Designing an antibody Fv against a DUF3168 protein

The starting design is an antibody Fv modelled against a DUF3168 domain-containing protein from Betaproteobacteria.

Starting design: VH: QVQLVQSGAELKKPGASVKLSCKASGYNFTDDVASWVKQATGQGLEWIGEIVFSNGLAYYNEKFKGRATLTADKSTSTAYMELRSLRSEDSAVYFCARLLYEDSKWIWGTGTTVTVSS VL: DIQMTQSPSSLSASVGDRVTITCKASDHIFRFLAWYQQKPGQAPRLLISGASRLATGVPSRFSGSGTGKDYTLTISSLQPEDFATYYCQQNVKPPTTFGGGTKVEIK

Target: MIQQDLFAALAGVAGGRVYPNVAPNNVQKPYVVYARVSSAPENTLADGAPIENTRLQVDCFDITYAAAVALAETVKAAMKSSAITHVLLLEQDQFEPEALLHRVILDFSIWN

Co-folded model of the target and the binder:
Amino acid sequence: MIQQDLFAALAGVAGGRVYPNVAPNNVQKPYVVYARVSSAPENTLADGAPIENTRLQVDCFDITYAAAVALAETVKAAMKSSAITHVLLLEQDQFEPEALLHRVILDFSIWN
Amino acid sequence: QVQLVQSGAELKKPGASVKLSCKASGYNFTDDVASWVKQATGQGLEWIGEIVFSNGLAYYNEKFKGRATLTADKSTSTAYMELRSLRSEDSAVYFCARLLYEDSKWIWGTGTTVTVSS
Amino acid sequence: DIQMTQSPSSLSASVGDRVTITCKASDHIFRFLAWYQQKPGQAPRLLISGASRLATGVPSRFSGSGTGKDYTLTISSLQPEDFATYYCQQNVKPPTTFGGGTKVEIK
């Protein structure tokens, strides 16, 4: 199950503060939120077997810009060391002014 | 209570290097960030850089890039700042600050005085 | 880099006066703004974070406001212990930068 594989890959990131879809209220910083954006079945001519392509958004939140970027680098390293076939499509810096947090958005394409 | 212990005063000649330390105690940091700030006598505050302990990622003020190196030792909870090719204008108090996530605030050390005699 | 312009550079006021210090950023900093107090021979002390969040242990006579590029620190009734230099700091992006400081002198 892709959800279990994602949780296992990211379990050590941000002191384990990794949440699907939405973080708890008053969550301790830093933290990570991930969400599936889409899943589509896809066949490749290379192996002939059905595979599924999933678009995954991973949001990295921290108090300073440098720390949010470092958290994003940690997420990328965790994905690279996992068994999950993936590619990073986009990395984008943003802010959450109401929460006073820096946010780095990672958009992955995943095949399982 | 969290304490930041900075290394002792330094007297250096132009062209030398200095390596300053900033050790935290009284708190078990799980996510650790250190920032370094310069203040020359009678002057304002100038940011040197920031280091994230988890992966050693450091950001530098361009003014100090190439001469300053930030490092961190997670096992001793110690941040280091090395400044090379010292000049007389590097004479200053150098503060370290560490991010206390629980309160979302920086805890400051008492500073280290560096004197570069020309 | 984001420049922080702080004014006035110094002021003299009496105990009980209302004191206002301003800080202007060269670009939007989205309330990622802190105010510090520094007394001679000491490290800076955090007063306010997030433009308006009072730090623990800071008296309620200190307040902060502002959005966008323009921010204000107010001391509603100046006390003798408020004689110090005050700095604003942005932390929206590196290099994090400070205002030039405001020295508050008690008449």

All structures and binding effects described here are computed, and none is measured. Binder residues carry H: for the heavy chain or L: for the light chain, numbered sequentially along each. Residues without a prefix, such as the histidine H102, belong to the target.

The heavy chain's CDR-H2 lies along a target helix that includes Y65, A66 and A70. CDR-H1 reaches the loop residues R17 and P30, while CDR-H3 sits against D62, I63 and T64. The light chain mainly covers a patch formed by F95, P97 and L100 to H102.

What happens with Y to G at position H:59 and R to K at position L:53? The tyrosine rests on Y65 and A66, and the arginine lies against L100. The predicted loss is large, and the starting design stays. The variant cannot be placed reliably, so its contacts are unknown. Glycine strips away a packing side chain and may loosen CDR-H2, but either replacement could be responsible.

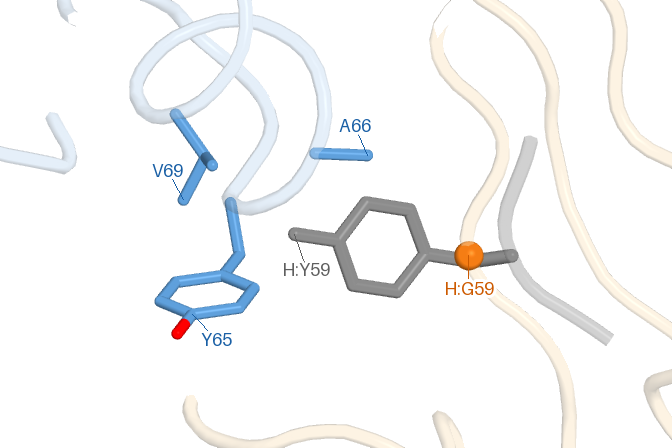
Y to G at position H:59 near Y65, A66 and V69, with the old side chain in gray, the new in orange and target residues in blue. Throughout, dashed lines are the polar contacts of just the one model drawn; only those that persist from model to model count as bonds in the text.

How does the design fare with D to P at position H:31 and L to A at position H:99? The aspartate forms a salt bridge with R17 and touches P30, while the leucine packs against I63. Predicted affinity decreases sharply, and neither replacement is kept. Again no dependable pose emerges. Proline restricts the backbone and alanine offers less hydrophobic surface, so both are plausible causes.

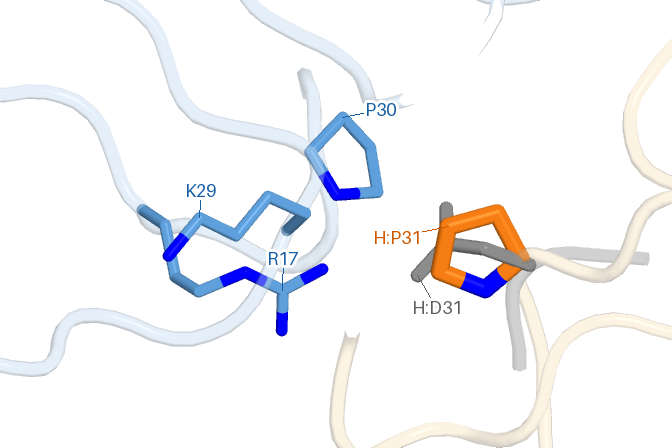
D to P at position H:31, with R17, K29 and P30.

What about D to W at position H:31 alone, in place of the aspartate beside R17 and P30? This variant is predicted to bind far more weakly and is dropped. Its position on the target is uncertain, but the bulky indole may be hard to fit beside these loops.

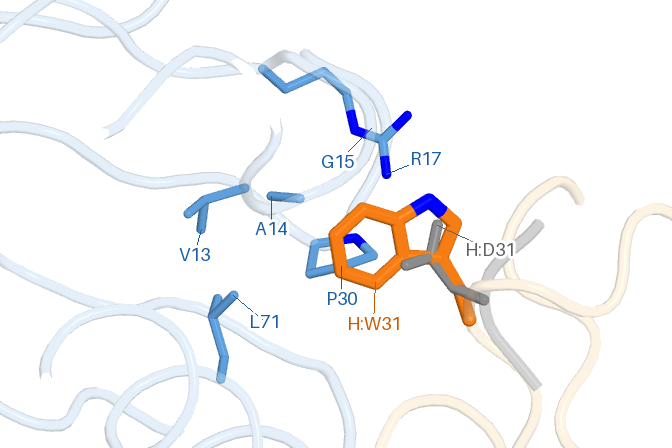
D to W at position H:31, laid onto the earlier design's pose, with R17, P30 and neighboring target residues.

What follows from N to L at position H:55, where asparagine hydrogen bonds to the backbone of A70? Predicted affinity is about the same, so asparagine stays. Leucine packs against A70 and T74, which perhaps makes up for the missing bond.

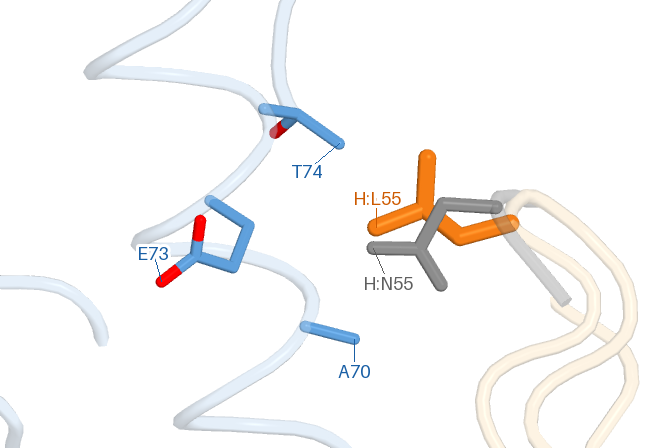
N to L at position H:55, with A70, E73 and T74.

The next step is Y to R at position H:101, where tyrosine touches K29, P30, D62 and I63 and hydrogen bonds to D62. What is the effect? It is a predicted gain, and the variant becomes the best design so far. Arginine keeps the packing on P30 and I63 and forms a salt bridge with D62. Pairing opposite charges may explain the edge over tyrosine, without showing that the bridge is essential.

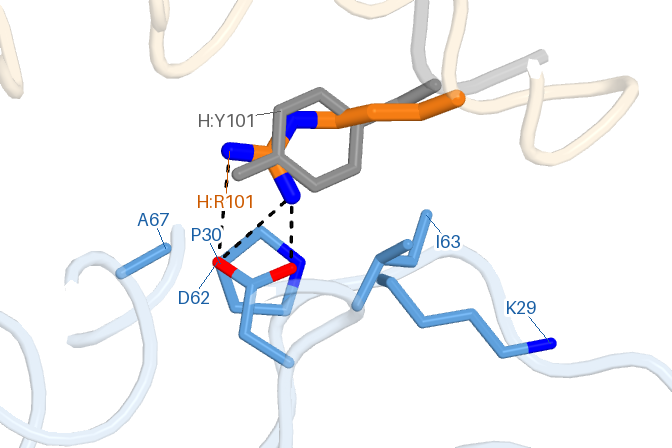
Y to R at position H:101, with K29, P30, D62, I63 and A67.

What do F to Y at position L:30 and V to L at position L:92 do together? Both old side chains now lean on F95. The predicted effect is positive, and both are carried forward. The new residues still meet F95, and the tyrosine also reaches P97. Slightly larger side chains may cover this hydrophobic patch more fully, though their shares cannot be separated.

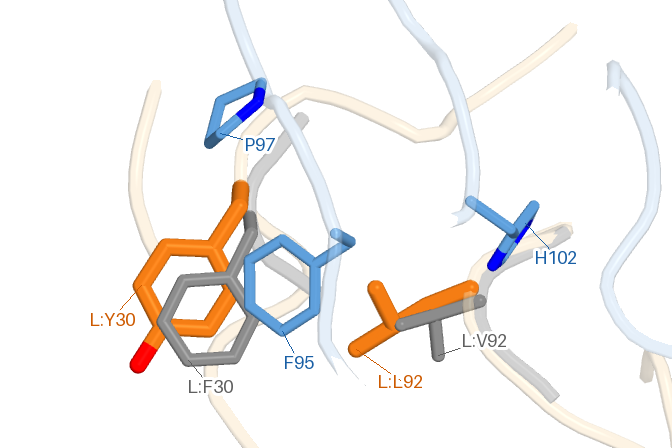
V to L at position L:92 and F to Y at position L:30, with F95, P97 and H102.

How does L to F at position H:57 compare, given that leucine sits on V69 and A70? The prediction barely moves, and leucine remains. The ring adds contact with A66, and H:N55 regains its bond to the A70 backbone, which had lapsed. However, H:V52 and H:Y59 lose touch with A66, so the packing seems mostly to be redistributed.

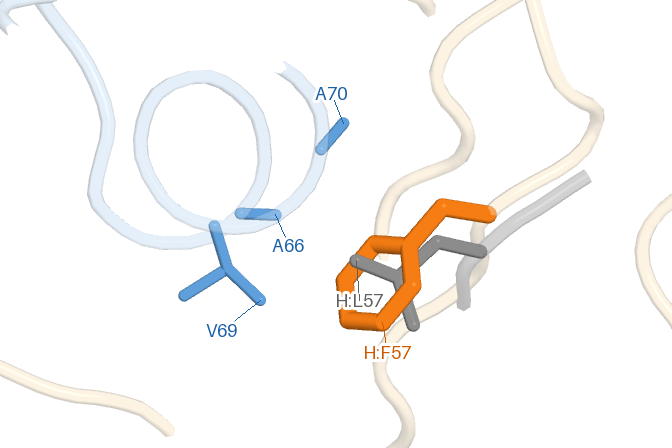
L to F at position H:57, with A66, V69 and A70.

What comes of K to E at position H:105 with N to E at position L:91? The lysine has no lasting target contact, and the asparagine makes a backbone hydrogen bond to H102. The pair is expected to help and joins the best design so far. H:E105 makes no lasting contact either, L:E91 keeps the backbone bond, and the bond from H:N55 to A70 reappears. These contacts do not clearly explain the gain, though the added negative charge might play a part.

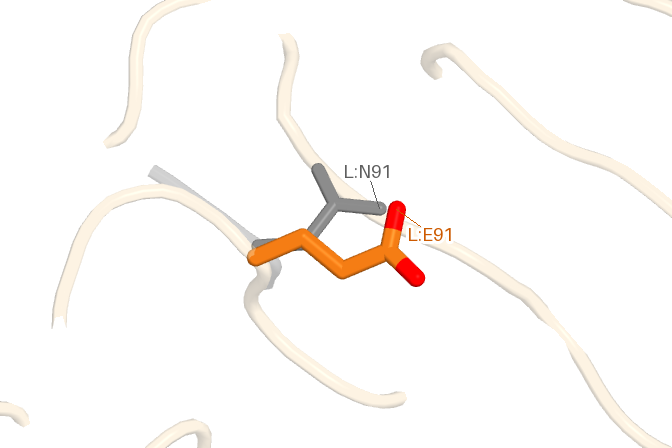
N to E at position L:91, with no target residue near enough to draw.

The next step combines Y to V at position H:59 and R to D at position H:101. Tyrosine currently covers Y65, A66 and V69, while arginine touches P30 and I63 and pairs with D62. What happens? Predicted binding is roughly unchanged, and the variant is not adopted. Valine still packs on Y65 and A66, but aspartate only grazes I63. The salt bridge to D62 disappears, as does the one between H:D31 and R17. The contacts do not explain this tolerance, but neither bridge appears indispensable here.

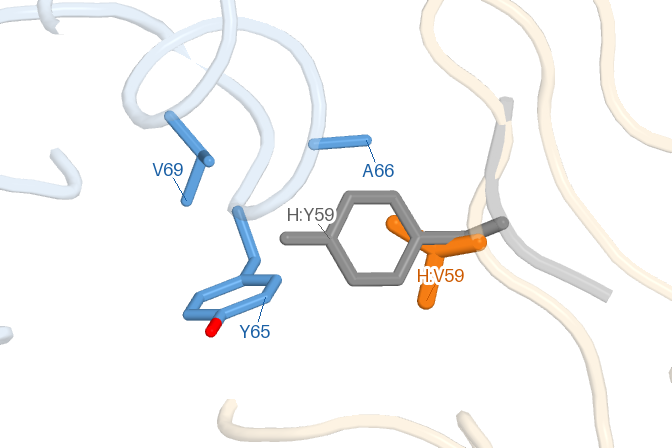
Y to V at position H:59, with Y65, A66 and V69.

What is the result of F to L at position L:32 and P to A at position L:94? Phenylalanine sits among F95, L100, L101 and H102, and proline lies against Y65. Predicted affinity decreases, so both old residues stay. Leucine no longer reaches L101, and alanine hardly meets Y65. Thinner hydrophobic packing at either site could account for the loss.

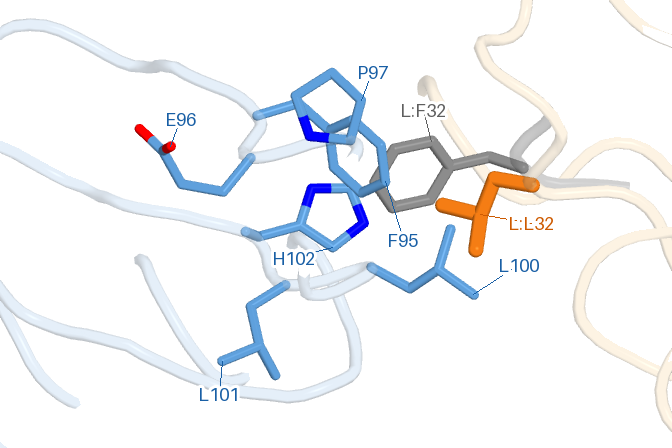
F to L at position L:32, with F95, E96, P97 and L100 to H102.

How about D to A at position H:31 with E to R at position L:91? The aspartate pairs with R17 and touches P30, and the glutamate holds the backbone bond to H102. The combination is expected to hurt and is set aside. Alanine makes no lasting contact, and arginine just brushes T64 and H102, while L:L92 takes up a backbone bond to H102. Lost loop contact or the charge reversal could be the cause.

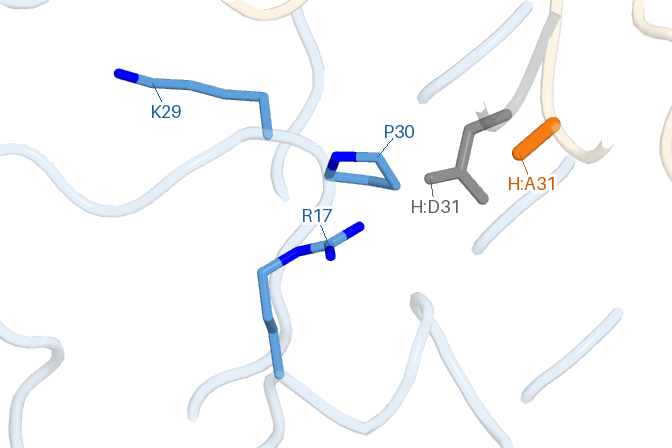
D to A at position H:31, with R17, K29 and P30.

What does D to E at position H:31 do, lengthening the acid that meets R17 and P30? The predicted effect is neutral, and aspartate is retained. Glutamate stays against P30 but lacks the salt bridge. Together with the earlier variants, this suggests that a modestly sized acidic side chain suits the site even without pairing with R17.

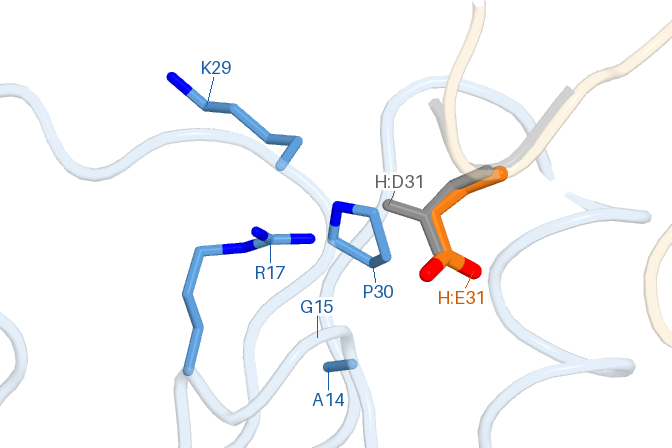
D to E at position H:31, with A14, G15, R17, K29 and P30.

What happens with G to D at position H:56 alongside L to F at position H:57? Glycine has no lasting target contact, and leucine rests on V69 and A70. The variant is predicted to bind more tightly and becomes the best design so far. The ring spans A66, V69, A70 and E73, and H:N55 gains a hydrogen bond to T74, although H:V52 loses A66. The aspartate has no lasting target contact. Since phenylalanine alone was neutral in an earlier background, H:D56 may help position the loop, but it is never tested alone.

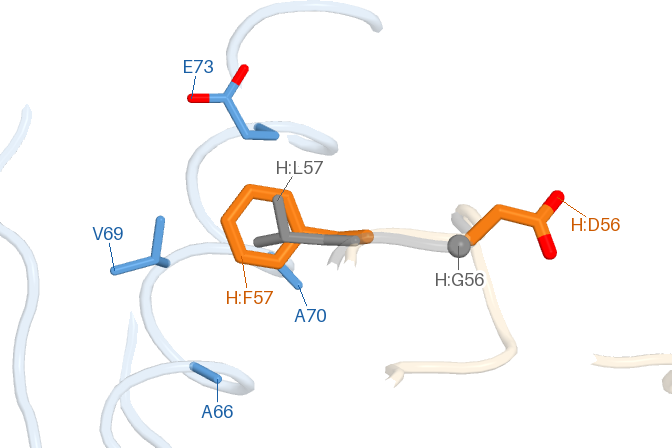
L to F at position H:57 and G to D at position H:56, with A66, V69, A70 and E73.

What is the effect of D to E at position H:103 and T to L at position L:96, where neither old residue keeps contact with the target? No real change is predicted, and neither is kept. The new side chains also make no lasting contact, which probably explains the result.

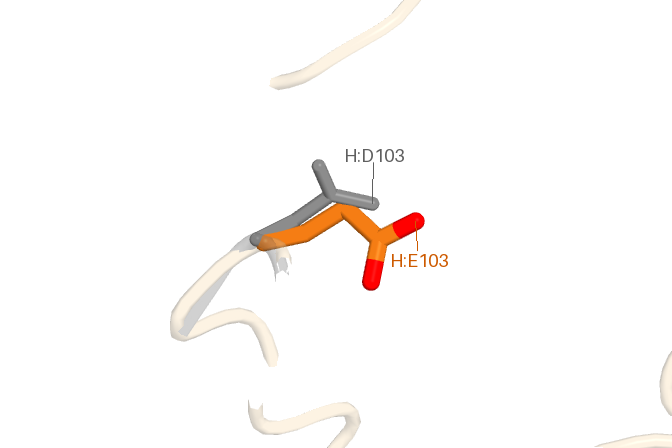
D to E at position H:103, with no target residue near enough to draw.

How does the design respond to E to F at position H:50 and G to V at position L:50? Glutamate hydrogen bonds to T64 and packs on T64 and A66, while glycine only skims L100. The predicted effect is strongly negative, and both are discarded. The binder shifts, with phenylalanine on A66 and V69 and valine on I63 and L100. The bond to T64 is gone, H:D31 leaves R17 and P30, and H:V52 leaves A67. Added bulk at either position, or the lost polar anchor, may displace the Fv.

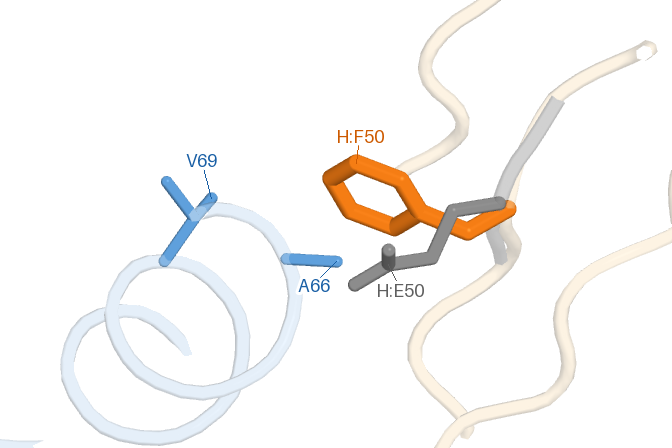
E to F at position H:50, with the old binder laid onto the new pose and A66 and V69 drawn.

What results from A to T at position H:58 with R to L at position L:31? Alanine has no lasting target contact, and arginine scarcely reaches L100. Predicted affinity holds about level, so the design stays as it is. Threonine makes no lasting contact and leucine only brushes L100, suggesting that both positions are peripheral.

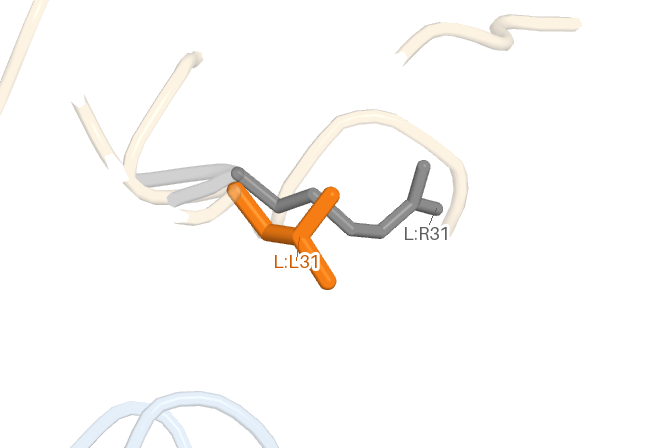
R to L at position L:31, with no target residue near enough to draw.

The best design overall carries H:D56, H:F57, H:R101, H:E105, L:Y30, L:E91 and L:L92. It is predicted to bind far more tightly than the starting design, with a confidently modelled interface.

Final design: VH: QVQLVQSGAELKKPGASVKLSCKASGYNFTDDVASWVKQATGQGLEWIGEIVFSNDFAYYNEKFKGRATLTADKSTSTAYMELRSLRSEDSAVYFCARLLREDSEWIWGTGTTVTVSS VL: DIQMTQSPSSLSASVGDRVTITCKASDHIYRFLAWYQQKPGQAPRLLISGASRLATGVPSRFSGSGTGKDYTLTISSLQPEDFATYYCQQELKPPTTFGGGTKVEIK

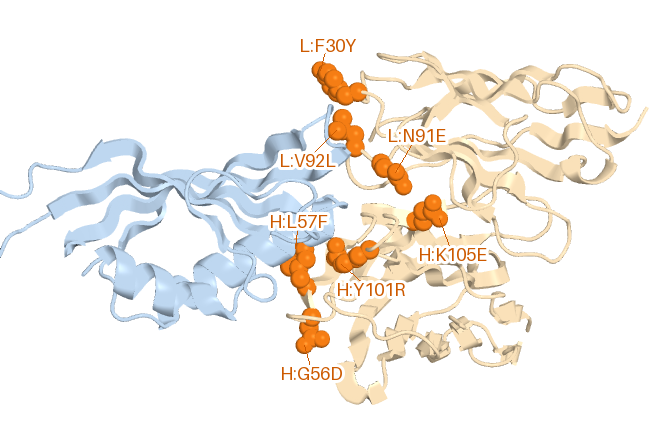
The whole final complex, with the target pale blue, the binder pale orange and side chains that differ from the start as orange spheres.

For this target, the predictions favor broad hydrophobic cover of the F95 patch, with aromatic residues at L:30 and L:32 and leucine at L:92. Along the helix, they favor phenylalanine at H:57 accompanied by aspartate at H:56, and packing from H:V52, H:Y59 and L:P94. H:55 accepts either asparagine or leucine. Near the center, H:E50 bonds to T64, while H:L99 and H:W106 pack on I63 and T64. Arginine is preferred to tyrosine at H:101, facing D62, although its salt bridge appears dispensable. Aspartate or glutamate suits H:31, and glutamates at H:105 and L:91 are favored as a pair.

The clearest thing to avoid is tryptophan at H:31. The other predicted losses come from paired replacements, so they warn less specifically against proline or alanine at H:31, glycine at H:59, lysine at L:53, arginine at L:91, smaller side chains at H:99, L:32 and L:94, and added bulk at H:50 and L:50.